Student: The target is a UPF0758 domain-containing protein from Methanomicrobia: MDNSKDSITILDLPPNEKPRERLAKVGEKNLSNAELLAIILRTGSKGNTAIDLATNLLRKYNGDMKQLFSADIQELSKIKGIGLAKAAQIKACFELARRMFEKKSIFKRL

The starting nanobody, numbered sequentially along its chain, is: QVQLVESGGGLVQAGGSLRLSCAASGITISLLFMAWYRQDPGKQRALVARISDGGSTNYDDSVKGRFTISRDNAKNTVHLQMNSLKPEDTAVYYCNAFDLITGRRYWGQGTQVTVSS

The two are predicted to dock like this:
């Protein structure tokens, strides 16, 4: 039995557009953190859509993006529905952002 | 050289309390995320509690309501108050520092906590 036995995906959930389609329609600044994370996570897990996973991930960190940012890959990959592949996607996204932030912060320190 | 030194571990009976301390030197913790991790024999280290530079906290579900992480930036220390201890809390506890800007992590050498029934 695969994930489709539960037949619950972002496509099946009313009254939601898929996060990717919403981003194209209204722009990334108008998406919630859960919607943005769902796009990064790409797919759900058994019994959970990508938005469900993103919502649960944010709840684990009390909605604090810096706490989520500070999690290492082992910590992330132990969360239900988040394996190594999804943890790597999150860490890669955050590392690109950190590199942009680090340059700005180093400049301000000089 | 950056150094994190844990203290306050030991043997305690179930239901008891311990207070772990982590003293940092060679680095100022005020801009760092500080955390406590635990390691069981043969397992990878797992997060117990983390406190941001601004004071927000995140706890593993197994310790919520029993453990409290705190920081004292003036003394350059972080603490873990461990109440209502259970035998399954037995582990080596490590202090960790994370610099969000540089991406660097620093680790202490650990302190043993043993909870007897």
């Amino acid at each position: 039995m695969d994930n489709s036995k539960d037949s619950i995906t972002i496509l099946d959930l009313p009254p939601n557009e898929k996060p990717r389609e919403r981003l194209a329609k209204v722009g990334e600044k108008n998406l919630s953190n859960a919607e943005l994370l769902a796009i990064i996570l790409r797919t759900g897990s058994k019994g959970n859509t990508a938005i469900d996973l993103a919502t649960n991930l944010l709840r684990k960190y009390n909605g604090d993006m810096k706490q989520l940012f500070s999690a290492d890959i082992q910590e992330l990959s132990k969360i239900k529905g988040i394996g190594l592949a999804k943890a790597a996607q999150i860490k890669a996204c955050f590392e690109l952002a950190r590199r942009m932030f680090e340059k700005k912060s180093i400049f301000k320190r000089l | 050289q950056v150094q994190l030194v844990e203290s306050g571990g030991g043997l305690v009976q179930a239901g008891g309390s311990l207070r772990l301390s982590c003293a940092a030197s060679g680095i100022t913790i005020s801009l760092l995320f500080m955390a406590w991790y635990r390691q069981d024999p043969g397992k990878q280290r797992a997060l117990v509690a983390r406190i941001s530079d601004g004071g927000s906290t995140n706890y593993d579900d197994s310790v919520k309501g029993r453990f409290t992480i705190s920081r004292d930036n003036a003394k350059n220390t972080v603490h873990l108050q461990m109440n209502s201890l259970k035998p399954e809390d037995t582990a080596v506890y490590y202090c960790n520092a994370f610099d969000l800007i540089t991406g660097r992590r620093y680790w202490g050498q650990g302190t043993q906590v043993t909870v007897s029934s």

Tutor: All structures and binding effects here are computed estimates that only experiments could confirm.

Student: What happens with Phe33Gln, Arg50Trp and Gly103Arg in the binder?

Tutor: This variant is predicted to bind far worse, with no reliable pose. In CDR1, Phe33 packed against target Lys66, Gln67 and Ser70. In CDR2, Arg50 hydrogen-bonded to target Ser70 and formed a salt bridge with Glu75, which tryptophan cannot do. Gly103 in CDR3 only grazed target Arg98. Any of the three could be responsible.

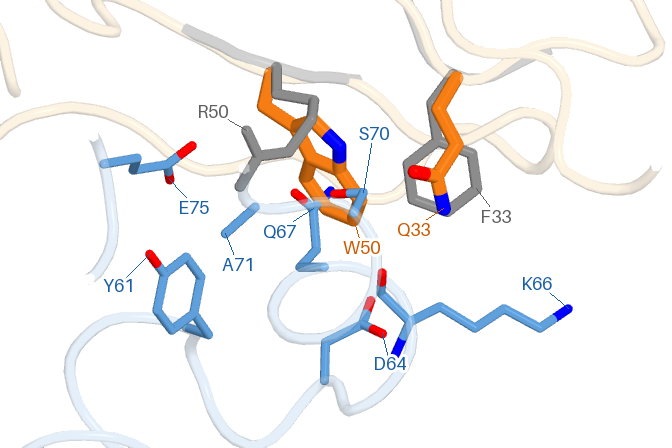
Arg50Trp and Phe33Gln overlaid on the parent's pose near target Lys66, Ser70 and Glu75, with old side chains gray, new ones orange and target residues blue. In every panel, a dashed line is a polar contact in that particular model; the description keeps to bonds found in a majority of the models.

Student: And Ser52Thr in CDR2?

Tutor: Predicted binding is essentially unchanged, so the parent sequence stays. Threonine's extra methyl packs against target Gln67, which serine hardly reached, but binder Ser56 loses hydrogen bonds to target Asp64 and Gln67. Gains and losses may cancel.

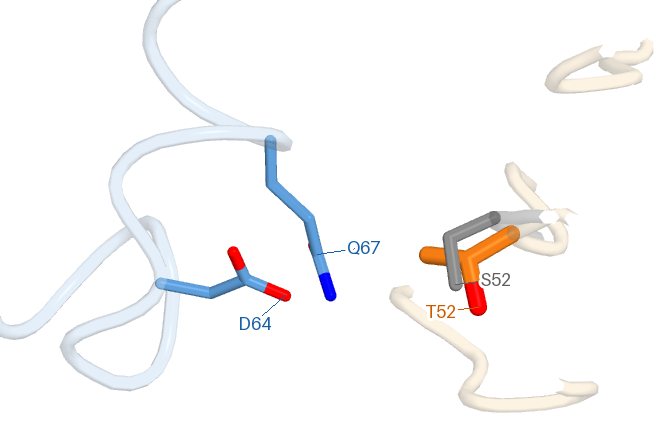
Ser52Thr beside target Asp64 and Gln67.

Student: What about Phe33Pro, Asn58Asp and Leu100Ala?

Tutor: Together they are computed to be very unfavorable, leaving the placement uncertain. Proline and alanine offer less packing surface than Phe33 and CDR3's Leu100, which rested on target Phe69. Aspartate lacks the side-chain donor that CDR2's Asn58 probably used to bond with the target Lys60 backbone.

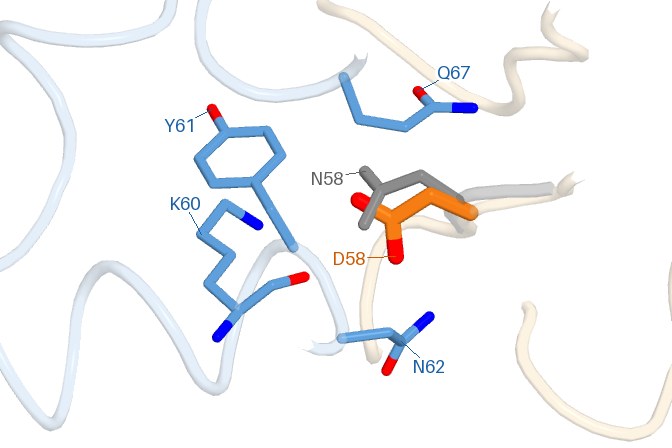
Asn58Asp overlaid on the parent's pose near target Lys60 and Tyr61.

Student: Does Gly54Ser matter?

Tutor: It is predicted to improve binding and enters the parent sequence. Neither residue touches the target consistently, so contacts don't explain this. Serine might restrain the CDR2 loop.

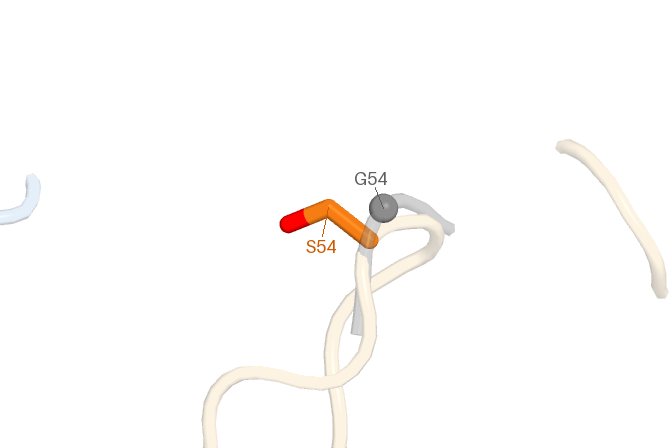
Gly54Ser, with no target residue close enough to draw.

Student: How do Phe33Leu, Asn58His and Leu100Thr fare?

Tutor: The combination is computed to be favorable and is carried forward. His58 trades a hydrogen bond for packing on target Lys60 while staying against Tyr61. Leu33 keeps only target Lys66, and Thr100 only Phe69. Binder framework residues Asp60 and Asp61 gain salt bridges to target Lys78 and Lys60, respectively. These may contribute, but no single mutation can be credited.

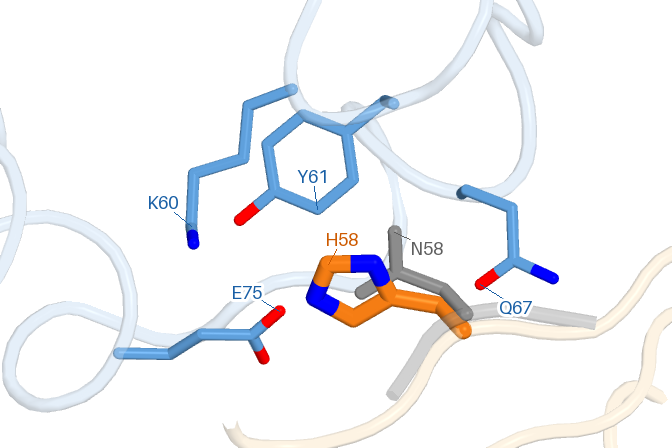
Asn58His near target Lys60 and Tyr61.

Student: What does Thr100Tyr do?

Tutor: It is computed to be about neutral and is not kept. Tyrosine still packs on target Phe69 and adds packing and a hydrogen bond with Lys66, yet those contacts bring no clear predicted gain.

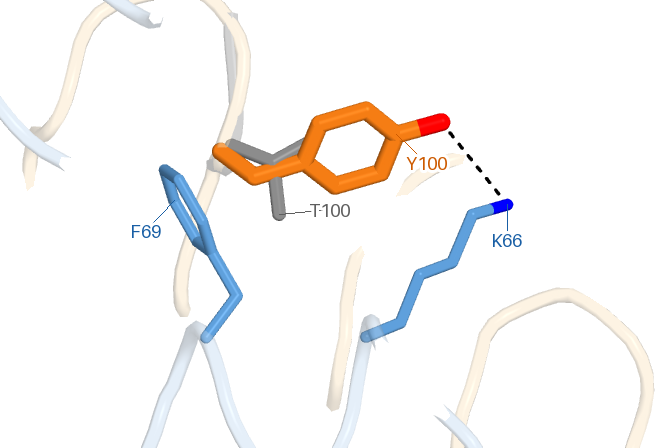
Thr100Tyr beside target Lys66 and Phe69.

Student: And Arg50Val?

Tutor: That alone is predicted to impair binding severely, and no dependable pose emerges. Arg50 hydrogen-bonded to target Gln67, packed on Ser70 and paired with Glu75. Valine has neither the reach nor the charge, which suggests arginine anchors this interface.

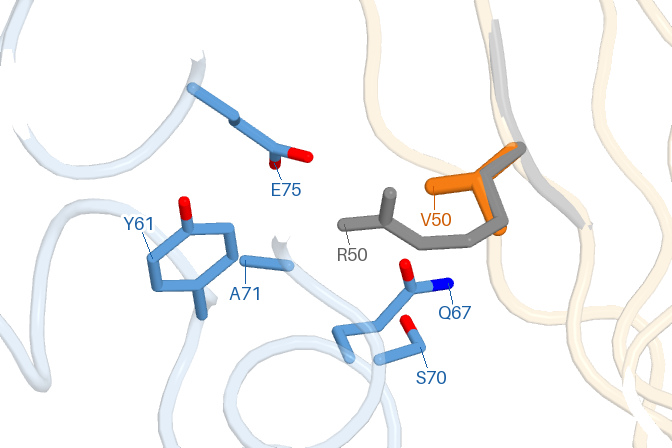
Arg50Val overlaid on the parent's pose near target Gln67, Ser70 and Glu75.

Student: What about His58Asn, Thr100Tyr and Ile101Leu?

Tutor: The variant is predicted to bind worse. Asn58 regains its bond to the target Lys60 backbone, but both framework salt bridges disappear, as does binder Ser56's side-chain bond to target Gln67. In CDR3, Leu101 retains the backbone bond to target Arg98. Since Tyr100 alone was neutral, suspicion falls on the other two mutations.

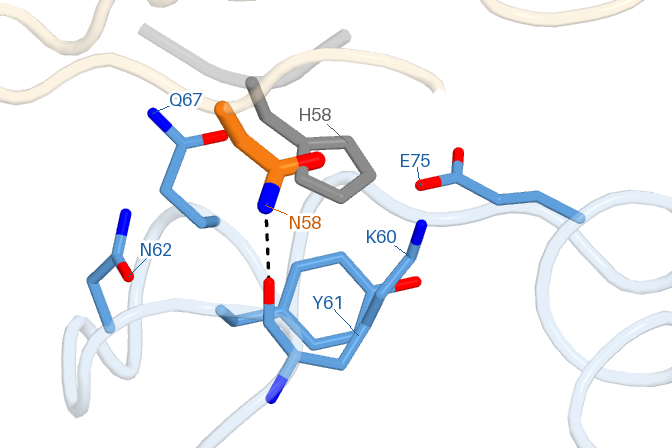
His58Asn near target Lys60, Tyr61 and Asn62.

Student: How about Leu33Ile, Ser52Thr and Phe98Leu?

Tutor: These are predicted to improve binding, and all join the parent sequence. Ile33 packs on target Ser70 instead of Lys66, and Thr52 packs on Gln67. Leu98 in CDR3 covers target Phe69 and Ser70 as phenylalanine did, so an aromatic ring seems unnecessary there. The side chains may simply fit better together.

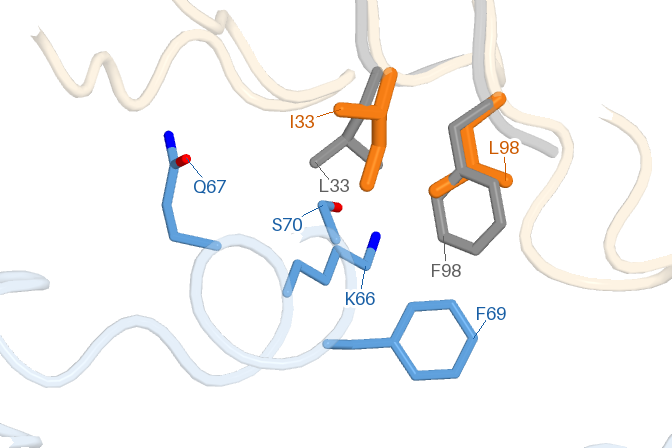
Phe98Leu and Leu33Ile near target Lys66, Phe69 and Ser70.

Student: What follows from Ile51Val, Leu98Pro and Arg105Gly?

Tutor: Binding is predicted to be much worse, without a trustworthy pose. Ile51 in CDR2 had no stable target contact. Proline could distort CDR3 and disrupt packing on target Phe69 and Ser70, while glycine removes the Arg105 side chain that bonded to the target Ser70 backbone.

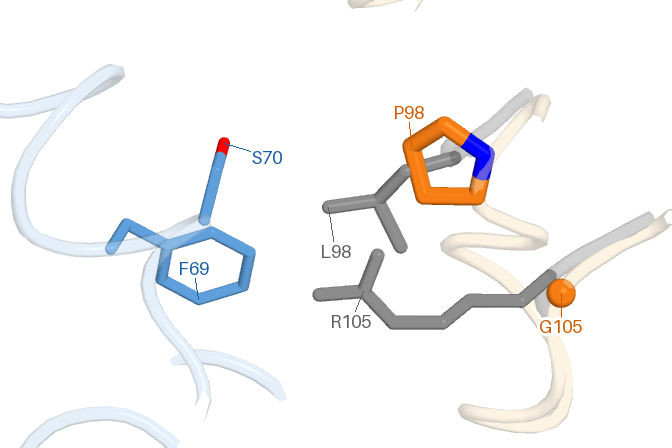
Leu98Pro and Arg105Gly overlaid on the parent's pose near target Phe69 and Ser70.

Student: And Asp99Asn?

Tutor: Predicted binding hardly moves, and the parent sequence stands. Neither side chain at this CDR3 position holds a lasting target contact, so the charge appears to matter little.

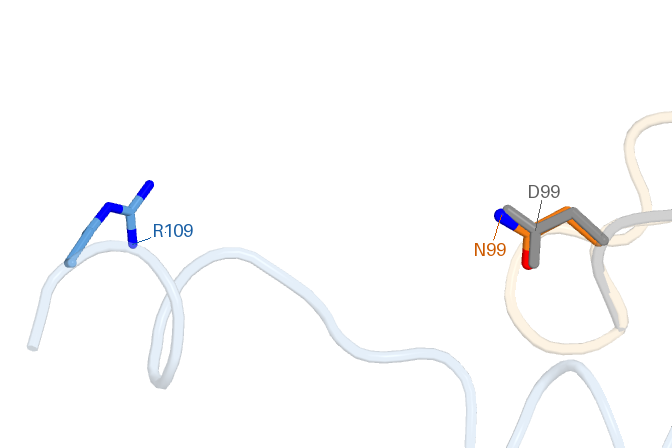
Asp99Asn with target Arg109.

Student: What about Asp53Ser, Ser56Leu and Thr57Ser, all in CDR2?

Tutor: They are computed to be strongly unfavorable, with the docking unresolved. Asp53 formed a salt bridge with target Lys66, and Ser56 hydrogen-bonded to Asp64 and Gln67. Their replacements lack the charge and the hydroxyl, respectively. Thr57 merely brushed target Gln67, making it a less likely cause.

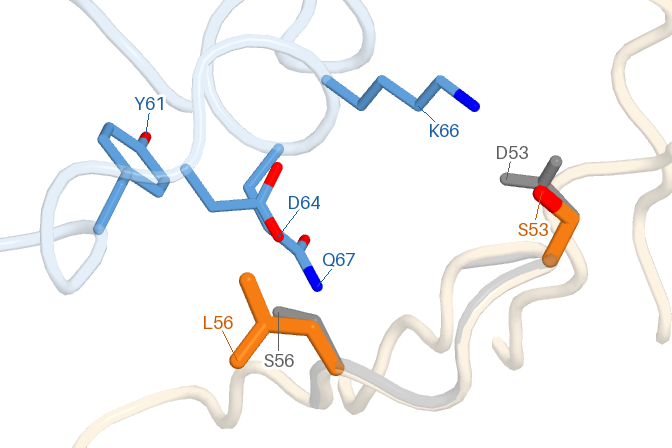
Ser56Leu and Asp53Ser overlaid on the parent's pose near target Asp64, Lys66 and Gln67.

Student: And Ile33Leu, Ser56Gly and Gly103Lys?

Tutor: This set is predicted to impair binding greatly, and its pose is unreliable. Leu33 was tolerated earlier. Likelier causes are the loss of Ser56's hydroxyl and a new positive charge near target Arg98.

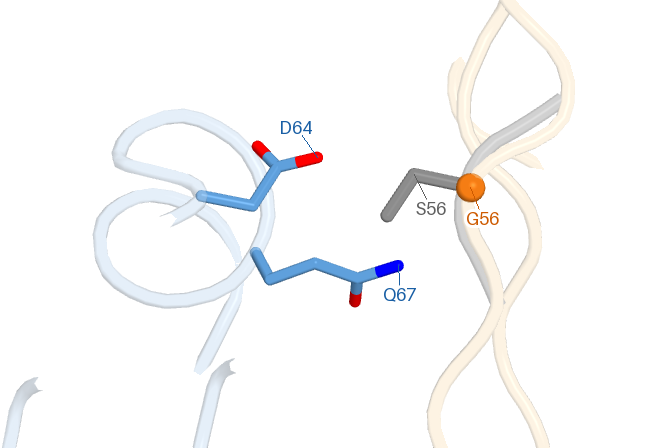
Ser56Gly overlaid on the parent's pose near target Asp64 and Gln67.

Student: What does Arg50Val do in the current parent sequence?

Tutor: It is again predicted to bind far worse, with no credible pose. The newer packing residues apparently cannot replace arginine's bonds to target Gln67 and Glu75.

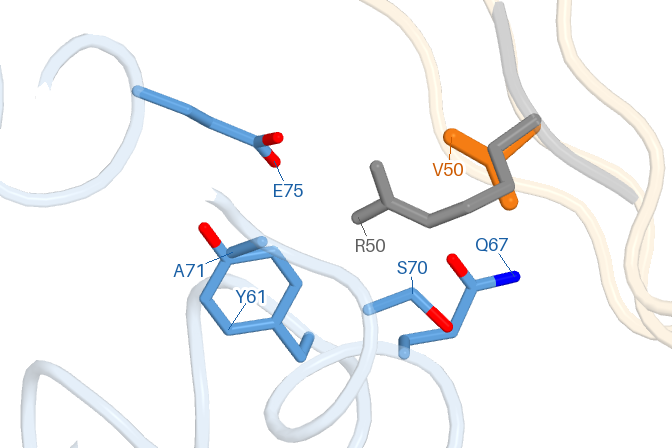
Arg50Val overlaid on the parent's pose beside target Gln67 and Glu75.

Student: How do Ser56Thr, Thr57Gly and Thr102Ile fare?

Tutor: The trio is computed to be unfavorable. Thr56 keeps the backbone bond to target Gln67 but, despite its hydroxyl, loses the side-chain bonds to Asp64 and Gln67. Gly57 remains marginal, and Ile102 in CDR3 preserves the backbone bond to target Arg98. Binder Ile33 and Leu98 also lose packing on target Ser70 and Phe69, respectively, suggesting a looser fit.

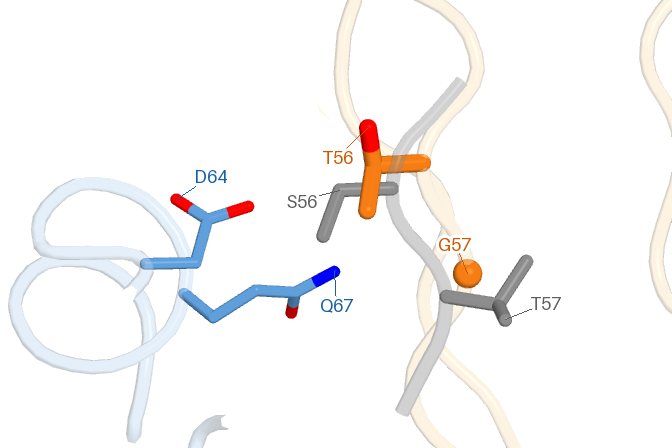
Ser56Thr and Thr57Gly near target Asp64 and Gln67.

Student: What about Leu31Lys, Thr100Tyr and Arg105Lys?

Tutor: This variant is predicted to bind better and becomes the parent sequence. Tyr100 adds packing and a hydrogen bond with target Lys66. Lys105 gives up the bond to the target Ser70 backbone, but binder Arg50 gains one there and packs on Gln67, while Ile33 leaves Ser70. Position 31 in CDR1 has no persistent contact either way. Tyr100 was neutral earlier, so it cannot simply take the credit.

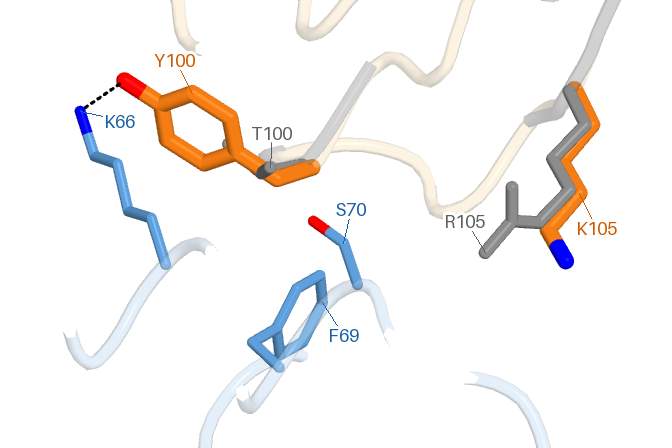
Thr100Tyr and Arg105Lys with target Lys66, Phe69 and Ser70.

Student: And Arg50Leu, Leu98Asn and Ile101Asn?

Tutor: They are computed to be highly unfavorable, and the pose becomes uncertain. Leucine cannot reproduce Arg50's polar network, and Asn98 puts a polar group where leucine packed on target Phe69. Ile101 bonded to target Arg98 through its backbone, so its replacement is harder to interpret.

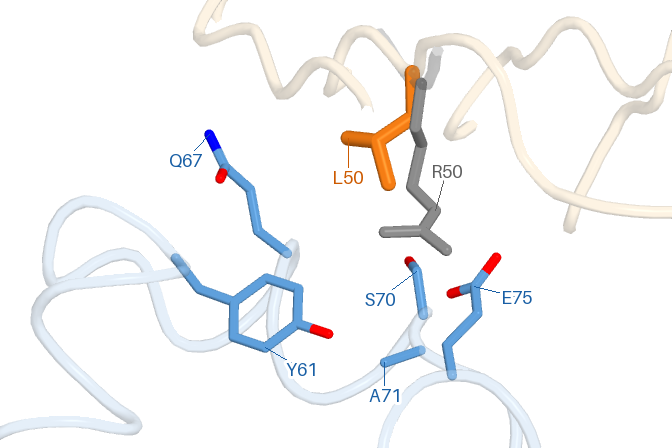
Arg50Leu near target Gln67, Ser70 and Glu75.

Student: What happens with Asp53Glu, Ile101Leu and Gly103Arg?

Tutor: Predicted binding is far worse. Glu53 keeps the salt bridge to target Lys66, and Leu101 the backbone bond to Arg98. Arg103 gains packing and a salt bridge with target Glu95 but sits near the positive Lys91 and Arg98. Binder Arg50 loses some contacts, and Leu98 leaves target Phe69. Repulsion and crowding may outweigh the gains.

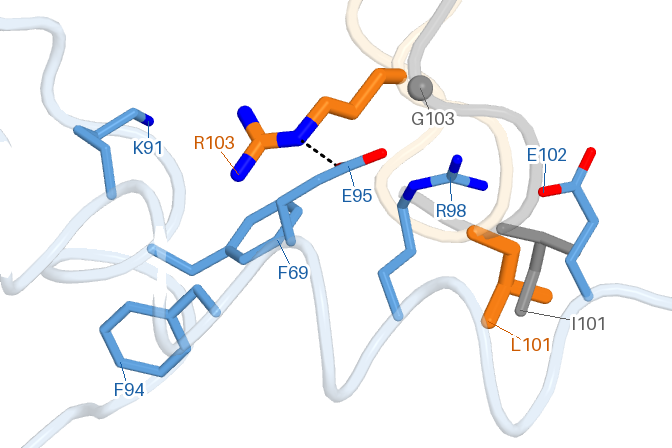
Gly103Arg and Ile101Leu near target Lys91, Glu95 and Arg98.

Student: And Arg50Ser, Leu98Phe and Gly103Ser?

Tutor: These are predicted to impair binding sharply, with no convincing placement. Phe98 was accommodated earlier, and Ser103 is untested alone. Ser50, short and uncharged, cannot pair with target Glu75 as arginine did, making it the likeliest cause.

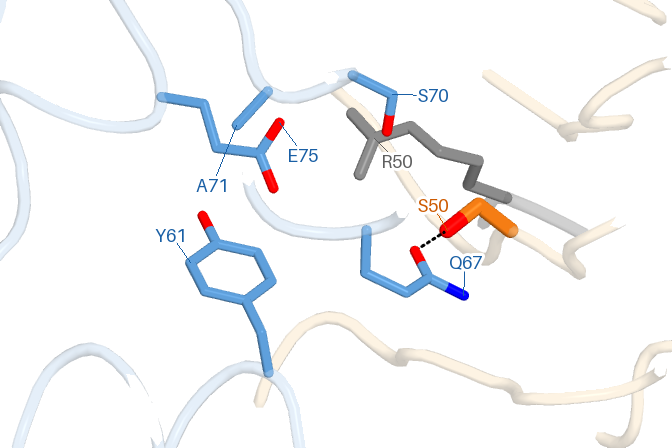
Arg50Ser near target Gln67, Ser70 and Glu75.

Student: Which design is best overall?

Tutor: The one carrying Leu31Lys, Phe33Ile, Ser52Thr, Gly54Ser, Asn58His, Phe98Leu, Leu100Tyr and Arg105Lys. It is predicted to bind far better than the start, with a confidently modelled interface.

Its sequence is: QVQLVESGGGLVQAGGSLRLSCAASGITISKLIMAWYRQDPGKQRALVARITDSGSTHYDDSVKGRFTISRDNAKNTVHLQMNSLKPEDTAVYYCNALDYITGRKYWGQGTQVTVSS

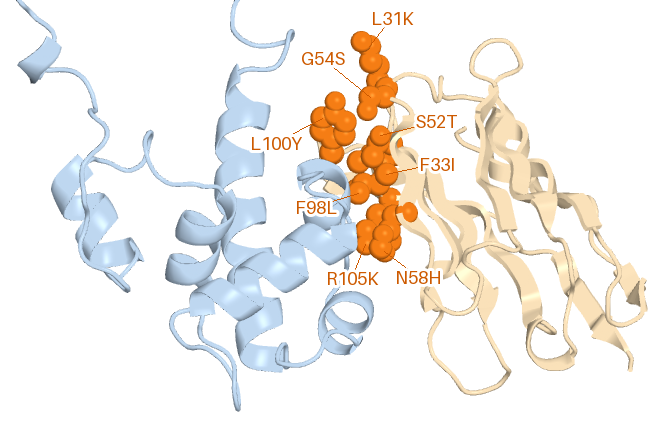
The final complex, with the target pale blue, the binder pale orange and side chains that differ from the start as orange spheres.

Student: What does this target want from a binder?

Tutor: The predictions favor a polar core in CDR2, most clearly Arg50 reaching target Gln67, Ser70 and Glu75. With less direct evidence, they favor a small hydroxyl at binder position 56 for target Asp64 and Gln67, and an acid at binder 53 for target Lys66. Serine at binder 54 helps without evident contact.

Around that core, the best design packs His58 against target Lys60 and Tyr61, and Leu98 and Tyr100 against target Phe69. Its framework aspartates meet target lysines, and its backbone at 101 and 102 bonds to target Arg98.

Above all, the predictions argue against replacing Arg50. They also disfavor changing Ser56, putting proline or a polar residue at binder 98, and adding positive charge at binder 103, though those mutations were only tested alongside others.